# Fitting a nanobody to S-adenosylmethionine decarboxylase proenzyme

The surface this nanobody covers consists mainly of a helix, the loop leading into it and a neighboring beta strand, with a second helix at the rim. It belongs to S-adenosylmethionine decarboxylase proenzyme from Betaproteobacteria. The structures and binding effects described here are computed estimates that experiments would have to confirm.

Target sequence: MQLAGQHCLLDVSGIDIEWAKDAVRIEALLREVAHAAGATIINSHFHTFGAGGGVTGVLLLAESHISIHTWPEHAYAALDIFMCGSHQIELALCLLKSKMQSDFININMINRGLPTNLN

Starting nanobody: QVQLQESGGGLVQPGGSLRLSCAASGGTLSDYDMSWVRQAPGEGREWVSSISKRDGSTFYADSVKGRFTIARDNVKNTLYLLMDSLKSDDTAVYYCAKLVIDDNGNLVFHWGQGTQVTVSS

Predicted starting complex, target first:
Amino acid sequence: MQLAGQHCLLDVSGIDIEWAKDAVRIEALLREVAHAAGATIINSHFHTFGAGGGVTGVLLLAESHISIHTWPEHAYAALDIFMCGSHQIELALCLLKSKMQSDFININMINRGLPTNLN
Amino acid sequence: QVQLQESGGGLVQPGGSLRLSCAASGGTLSDYDMSWVRQAPGEGREWVSSISKRDGSTFYADSVKGRFTIARDNVKNTLYLLMDSLKSDDTAVYYCAKLVIDDNGNLVFHWGQGTQVTVSS
């Protein structure tokens, strides 16, 4: 079996609403997560919808990517983290759990790279 | 289940040093990615440092880089945090922690009762 990596889908609720509107602070957190996981950052793009709206963004990594979309009106963010190597993802998750100051993070982990196993 | 007990905290002057210990029972520390997390009064949790189970690589928050060192002693089954050049901003309860995914898919820390570090002039 040859795995390309793991994809973590995260539902984060109870997030700080002012953070959820702030593309600069969001990007800063995701860059810290990537650095702690040992990832190399290639590029990023973060868009603020303005007027109290949320943020959508992506951090491109040599190893893969991190993306986020926030809904300040629901105190909610959807994140995905795709990385090669499961241990780098675990450190990324540790930092996310610590820094998001969230009451609740639900995670679904998906192995990537195996087209034939339908479960 | 692994049980974690932190110790070594105390009152120290700015610029001082402390060594925190985390004794583990009911399991082997090197089987887990282990972390130190801290919480100041009225603040959220702050990740401090981690050590990888895979290869022993160490990782640090920017706020502590160059001042703190995480280490694991597999013979004593003990995790350490060596803290140098302490500042008042380092005042917090320090927890030895491992991250788990519970049966419902929730991402949670398992940690001990913590040890208080107070840096004051």

Numbering is sequential along each chain and follows no antibody scheme. Every substitution is in the binder, and each variant is compared with the parent sequence, meaning the best design so far.

## The central helix and its neighboring strand

The first variant changes Asp33 to Val in CDR1 and Gly105 to Asn in CDR3. It is predicted to bind more tightly and becomes the parent sequence. Asp33 sits near the like charge of target Glu90, whereas valine packs against target Glu90 and Cys94. Asn105 keeps glycine's backbone hydrogen bonds to target Asn106 and Ile107. Relief of charge repulsion is a plausible cause, though neither substitution is tested alone.

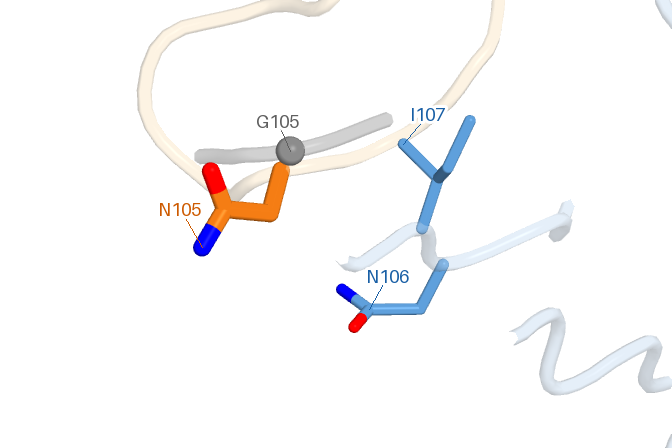
Gly105 to Asn beside target Asn106 and Ile107, with the old residue gray, the new one orange and the target blue. These views use one predicted model apiece and draw its polar contacts as dashes; a bond that most other predictions lack is treated as absent in the text.

Combining Ser52 to Ala in CDR2 with Leu99 to Asn and Phe109 to Pro in CDR3 is predicted to destabilize the complex. Leu99 lies against target Leu93, Cys94 and Lys97, and Phe109 also covers the latter two. Their replacements only graze this helix, which suggests a loss of nonpolar packing. Binder position 52 makes little contact either way.

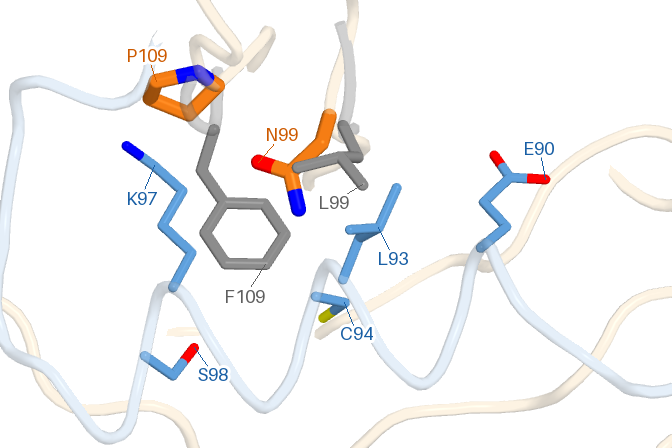
Leu99 to Asn and Phe109 to Pro near target Leu93, Cys94 and Lys97.

Asn106 to Tyr, in CDR3, leaves predicted binding about the same and is not kept. A hydrogen bond to the target's own Asn106 gives way to packing along target Phe104, Ile105 and Asn106, apparently an even trade.

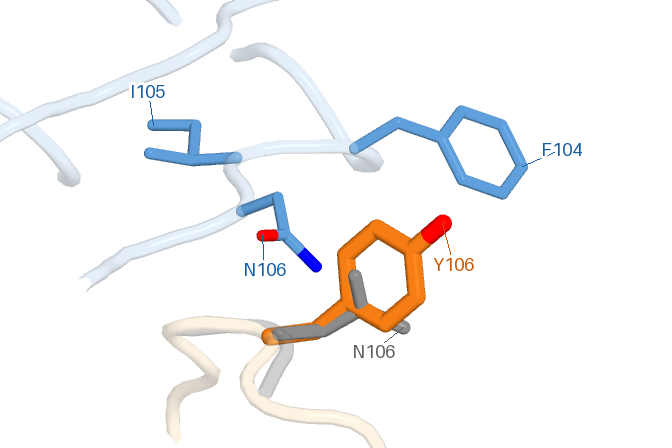
Asn106 to Tyr beside target Phe104, Ile105 and Asn106.

With Leu99 to Phe alone, the nanobody is predicted to bind far more tightly, and this becomes the parent sequence. The ring retains target Leu93 and Cys94 and reaches Glu90 in place of Lys97. Nearby, binder Asn105 gains packing on target Ile107, and binder Leu107 on target Lys97. The broad, flat ring probably fills the space over the helix better and helps the rest of CDR3 settle.

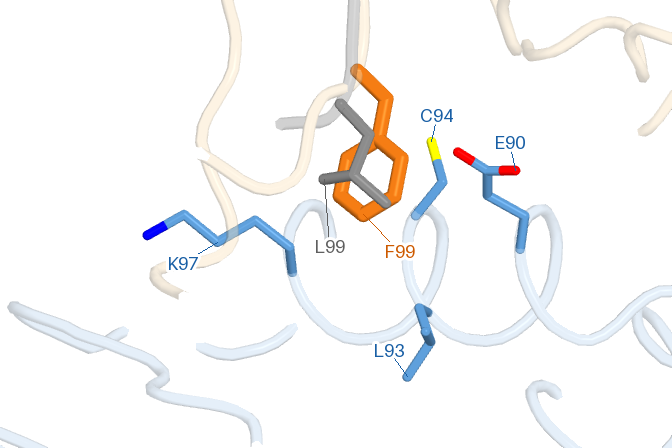
Leu99 to Phe among target Glu90, Leu93, Cys94 and Lys97.

A variant carrying Val33 to Lys, Phe99 to Leu and Leu107 to Thr is predicted to bind far more weakly. In the parent sequence, Val33 and Phe99 cover the target helix, while Leu107 bridges from its Leu93 and Lys97 to Ile105 and Ile107 on the target strand. The variant has no reliably modelled position, so its contacts are unknown, but weakening so much hydrophobic packing is a likely cause.

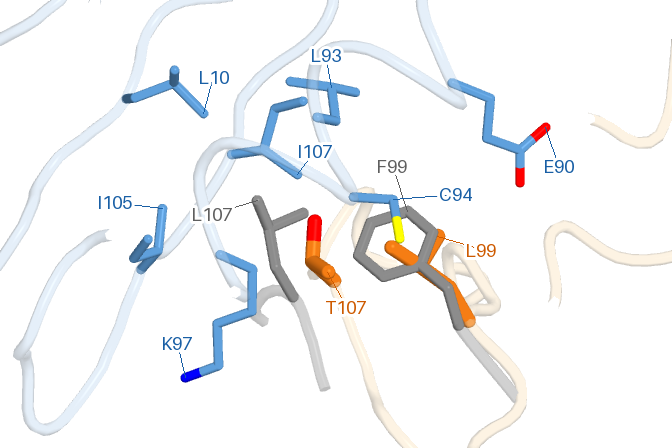
Leu107 to Thr and Phe99 to Leu, overlaid on the parent's pose near target Leu93, Cys94, Lys97, Ile105 and Ile107.

Ser50 to Arg and Phe59 to Asn in CDR2, together with Phe99 to Trp, are predicted to destabilize the complex severely. Ser50 lies at the edge of target Leu91 and Cys94, and Phe59 rests on target His35, Ala36 and Leu91. No trustworthy arrangement emerges for the variant. Arginine and tryptophan may crowd the helix, while asparagine gives up an aromatic surface.

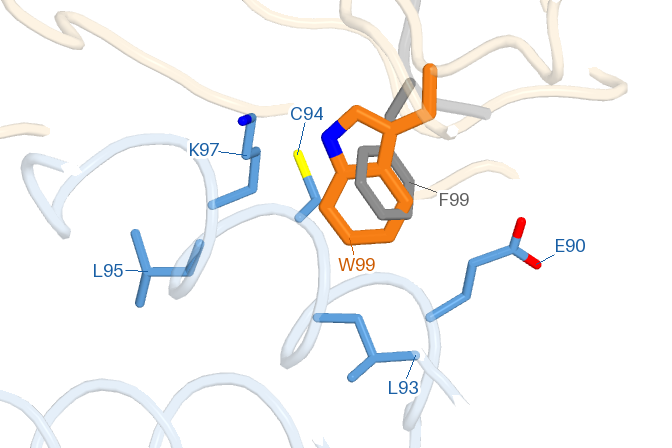
Phe99 to Trp, overlaid on the parent's pose near target Glu90, Leu93, Cys94 and Lys97.

## The helix face and its flanks

When Ser52 to Leu, Phe59 to His and Leu107 to Ile come together, the nanobody is predicted to bind worse. Leu52 meets target His87 but cannot make serine's hydrogen bond to target Gln88. His59 keeps only target Leu91, and binder Ile107 preserves leucine's packing but loses the backbone hydrogen bond to target Lys97. The cost could be shared among these changes.

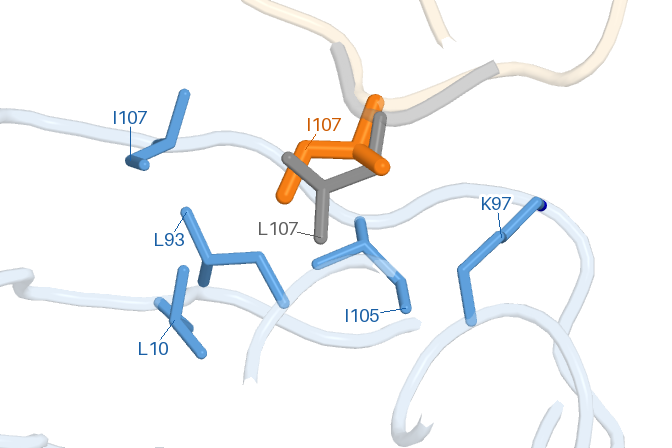
Leu107 to Ile among target Leu93, Lys97, Ile105 and Ile107.

Phe109 to Tyr gives a variant predicted to bind more weakly. The ring still covers target Cys94, Lys97 and Ser98, and tyrosine adds hydrogen bonds to Ser98 and the Cys94 backbone. The contacts alone do not explain the decline. Possibly, taking the hydroxyl out of water costs more than those bonds return.

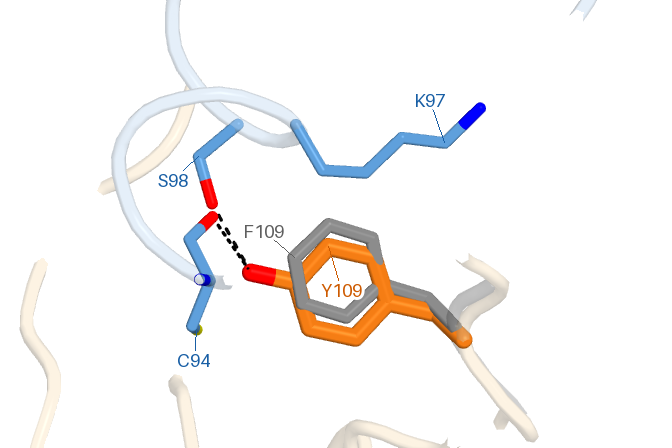
Phe109 to Tyr beside target Cys94, Lys97 and Ser98.

Pairing Phe59 to Ile with Leu107 to Phe makes little predicted difference, so the parent sequence stays. Ile59 keeps target Ala36 and Leu91 and exchanges His35 for Leu95. Phe107 retains leucine's packing partners and the backbone bond to target Ile105, though not the bond to target Lys97. Both sites seem able to take another hydrophobic residue, unless opposing effects cancel.

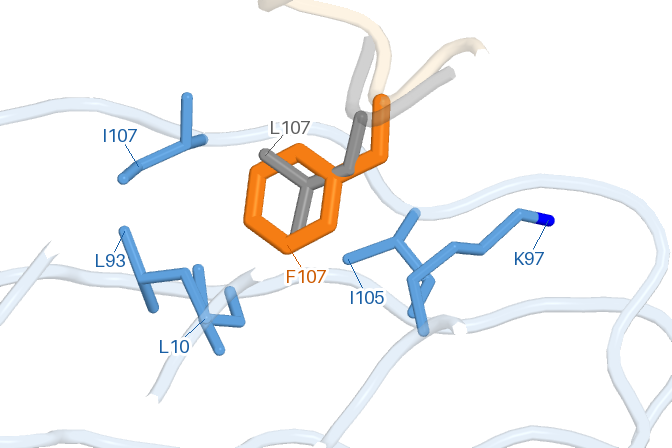
Leu107 to Phe among target Leu93, Lys97, Ile105 and Ile107.

The next variant has Ser35 to Asp in CDR1, Ser57 to Arg in CDR2 and Phe99 to Leu, and is predicted to bind far worse. Asp35, like serine, only brushes target Cys94, and Arg57 loses a marginal contact with target Gln88. Leu99 shifts from target Glu90 back to Lys97, while binder Val33 loses target Cys94 and CDR3 loses some strand contacts. Removing the ring probably explains much of this.

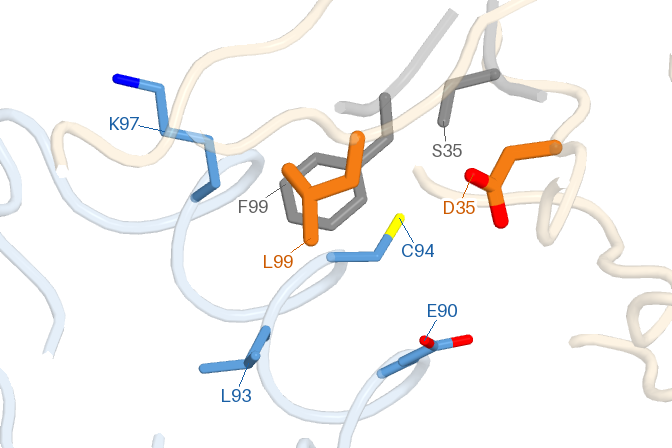
Phe99 to Leu and Ser35 to Asp near target Glu90, Leu93, Cys94 and Lys97.

Phe59 to Asp plus Ile101 to Tyr, in CDR3, is predicted to destabilize the complex greatly. In the parent sequence, Phe59 covers target Ala36 and Leu91, and Ile101 rests on target Ile107. The variant cannot be placed with confidence. A carboxylate should suit the nonpolar patch poorly, although the bulkier tyrosine could also contribute.

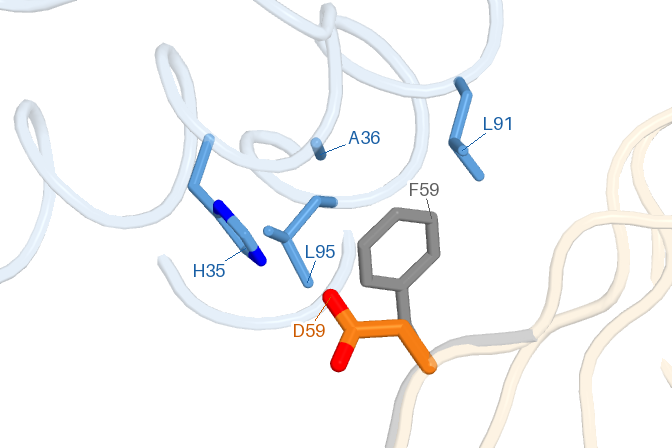
Phe59 to Asp, overlaid on the parent's pose near target His35, Ala36, Leu91 and Leu95.

With Asn106 to Leu, the nanobody is predicted to bind about as well as the parent sequence, which is retained. Leucine replaces the hydrogen bond to target Asn106 with packing on that residue and target Phe104. Binder Leu107 also loses its backbone bond to target Lys97, so neither bond appears essential.

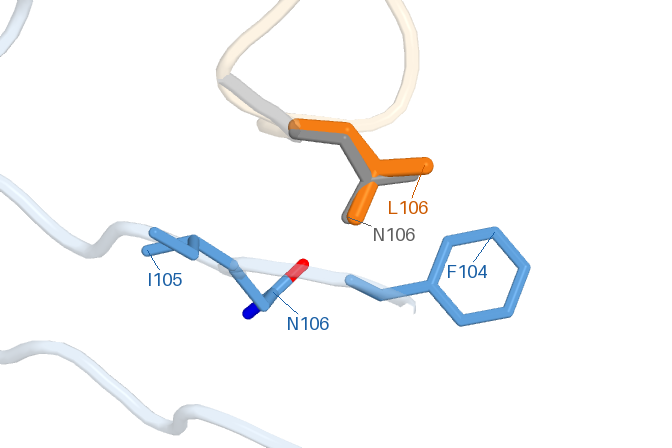
Asn106 to Leu beside target Phe104, Ile105 and Asn106.

Changing Asp55 to Ser in CDR2 is predicted to leave binding essentially unchanged and is not carried forward. A hydrogen bond to target Gln88 fades to a glancing contact. Water may compensate readily at this loop.

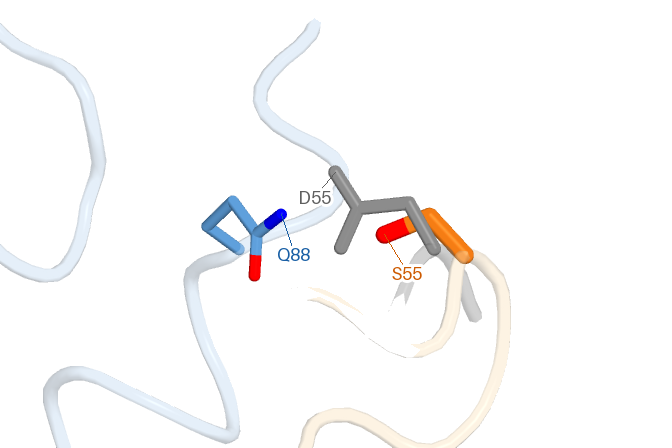
Asp55 to Ser beside target Gln88.

## Around target Cys94, from loop to strand

Val33 to Ile with Phe99 to Leu yields a nanobody predicted to bind much more weakly. Although larger than valine, Ile33 keeps only target Glu90 and loses Leu91 and Cys94. Leu99 again leans toward target Lys97, and the packing that binder Asn105 and Leu107 gain alongside phenylalanine disappears. Isoleucine's own cost cannot be separated out.

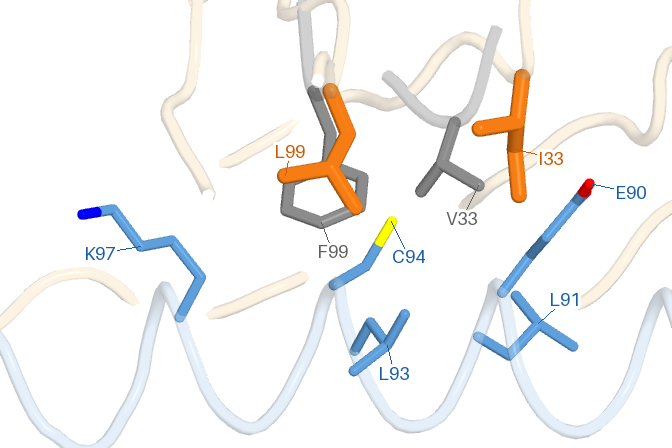
Phe99 to Leu and Val33 to Ile near target Glu90, Leu91, Leu93, Cys94 and Lys97.

Together, Phe99 to Leu and Asn106 to Leu are predicted to destabilize the complex strongly. Leu106 lies on target Phe104 and Asn106 as before, while Leu99 gives up target Glu90 and the same supporting CDR3 packing is lost. Because Asn106 to Leu is neutral alone, the evidence points to position 99.

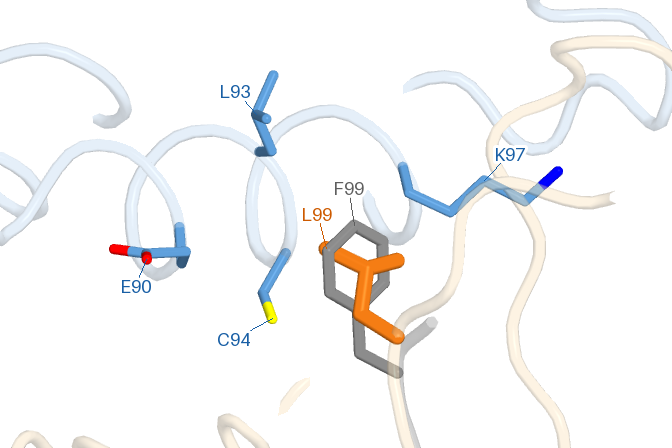
Phe99 to Leu among target Glu90, Leu93, Cys94 and Lys97.

A variant with Ser35 to Thr, Ser52 to Asp and Phe109 to Ile is predicted to bind much worse. Thr35 remains marginal, Asp52 loses the hydrogen bond to target Gln88, and Ile109 keeps target Lys97 and Ser98 but no longer reaches Cys94. Poorer helix coverage and a new negative charge in the region of target Glu90 are both plausible causes.

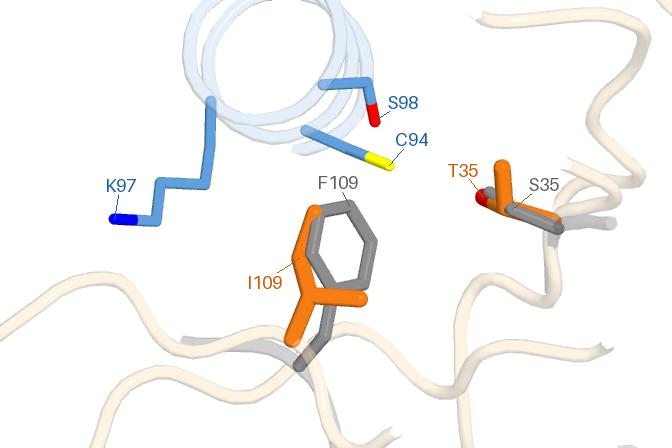
Phe109 to Ile and Ser35 to Thr near target Cys94, Lys97 and Ser98.

After Arg54 to Pro in CDR2 and Phe99 to Tyr, the nanobody is predicted to bind far more weakly. Arg54 skims target Ser86, whereas proline rests on target His87. Tyr99 leaves target Glu90 and Leu93 for Lys97, forming hydrogen bonds to target Ser98 and the Cys94 backbone. The hydroxyl may draw the ring out of its seat, though proline could also disturb CDR2.

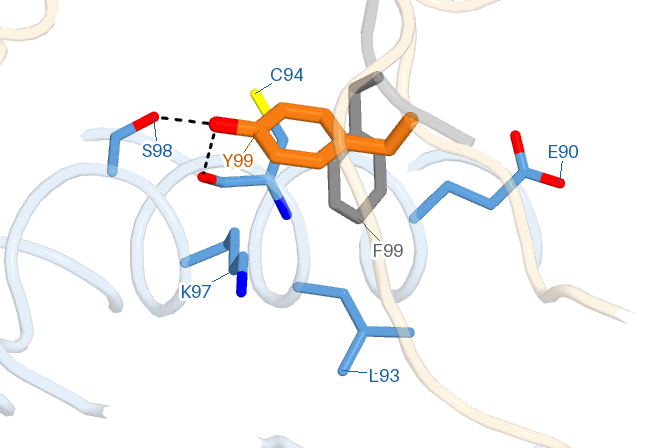
Phe99 to Tyr among target Glu90, Leu93, Cys94, Lys97 and Ser98.

Ser50 to Thr and Thr58 to Pro in CDR2, with Asn106 to Arg, are predicted to stabilize the complex, and all three enter the parent sequence. Where serine scarcely meets the helix, threonine with its extra methyl group packs on target Leu95, as binder Phe59 now does too. Position 58 has no lasting target contact before or after, so any effect of proline is presumably on binder shape.

Arg106 lies against target Phe104. The hydrogen bonds from binder positions 104 to 106 to target Asn106 disappear, as does the one from binder Leu107 to target Lys97. Better packing may outweigh these losses, but no single substitution can be credited.

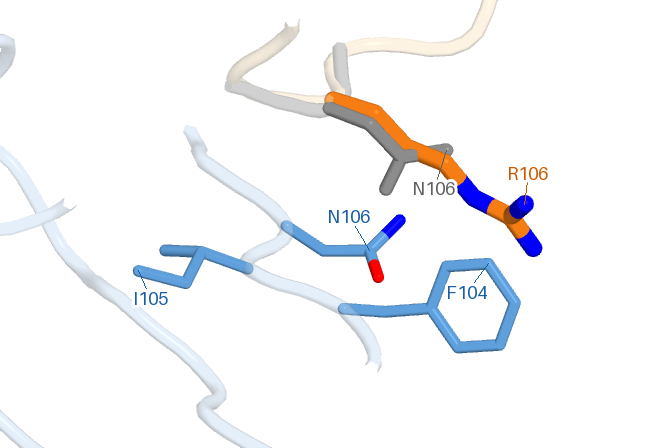
Asn106 to Arg beside target Phe104, Ile105 and Asn106.

Against this parent sequence, a variant with Arg54 to His, Phe99 to Trp and Ile101 to Met is predicted to bind far worse. His54 loses arginine's hydrogen bond to the target Ser86 backbone and its packing on target Gln88. Trp99 trades target Leu93 for Lys97, and Met101 leaves target Ile107 to graze Met109. Binder Asn105 also loses its backbone pairing with the strand, and binder Ser52 its bond to target Gln88, suggesting a poorer fit across the site.

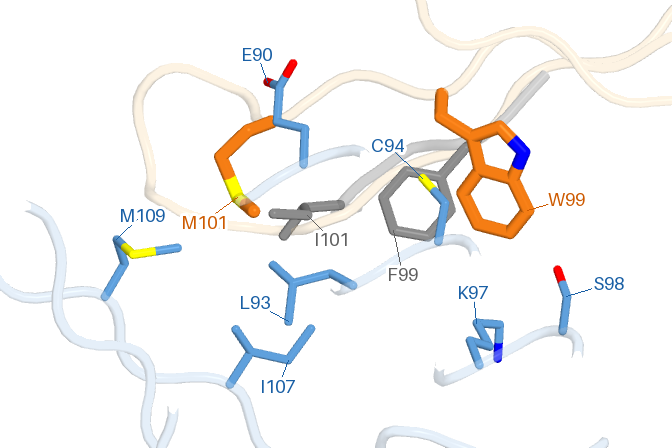
Phe99 to Trp and Ile101 to Met near target Leu93, Cys94, Lys97, Ile107 and Met109.

## The whole interface

The best design carries Asp33 to Val, Ser50 to Thr, Thr58 to Pro, Leu99 to Phe, Gly105 to Asn and Asn106 to Arg. It is predicted to bind far more tightly than the starting nanobody, and its interface is modelled with confidence.

Final sequence: QVQLQESGGGLVQPGGSLRLSCAASGGTLSDYVMSWVRQAPGEGREWVSTISKRDGSPFYADSVKGRFTIARDNVKNTLYLLMDSLKSDDTAVYYCAKFVIDDNNRLVFHWGQGTQVTVSS

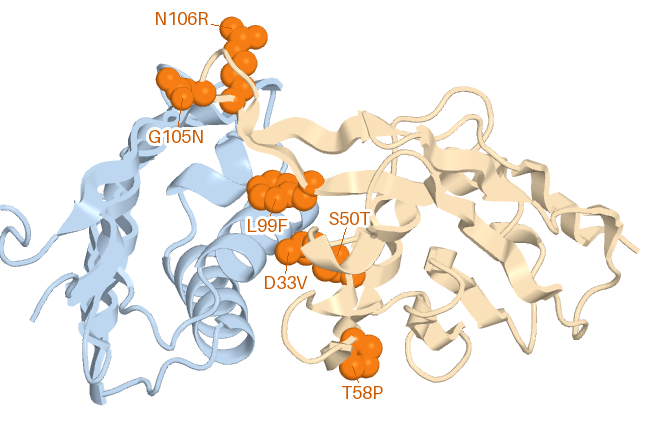
The final complex, with the target pale blue, the binder pale orange and side chains that differ from the start as orange spheres.

The predictions favor a hydrophobic face over the target helix, above all phenylalanine at binder position 99 against target Leu93 and Cys94. Leucine is much poorer there, and every variant with asparagine, tyrosine or tryptophan also fares worse, though always alongside other substitutions. Around it, the favored binder has a small nonpolar Val33 facing target Glu90, Thr50 on target Leu95, a hydrophobic residue at 59 over target Ala36 and Leu91, and phenylalanine at 109.

Along the strand, the predictions favor backbone pairing from binder positions 105 and 107, with hydrophobic side chains at 101 and 107, while binder position 106 accepts varied chemistry. At the loop end, the best design keeps polar links from binder Ser52, Lys53 and Arg54 to target Gln88, Glu90 and Ser86, respectively. The changes to avoid, as modelled, are an acid facing target Glu90, polar replacements in the hydrophobic face, and a hydroxyl on the rings at 99 or 109, even when it adds hydrogen bonds.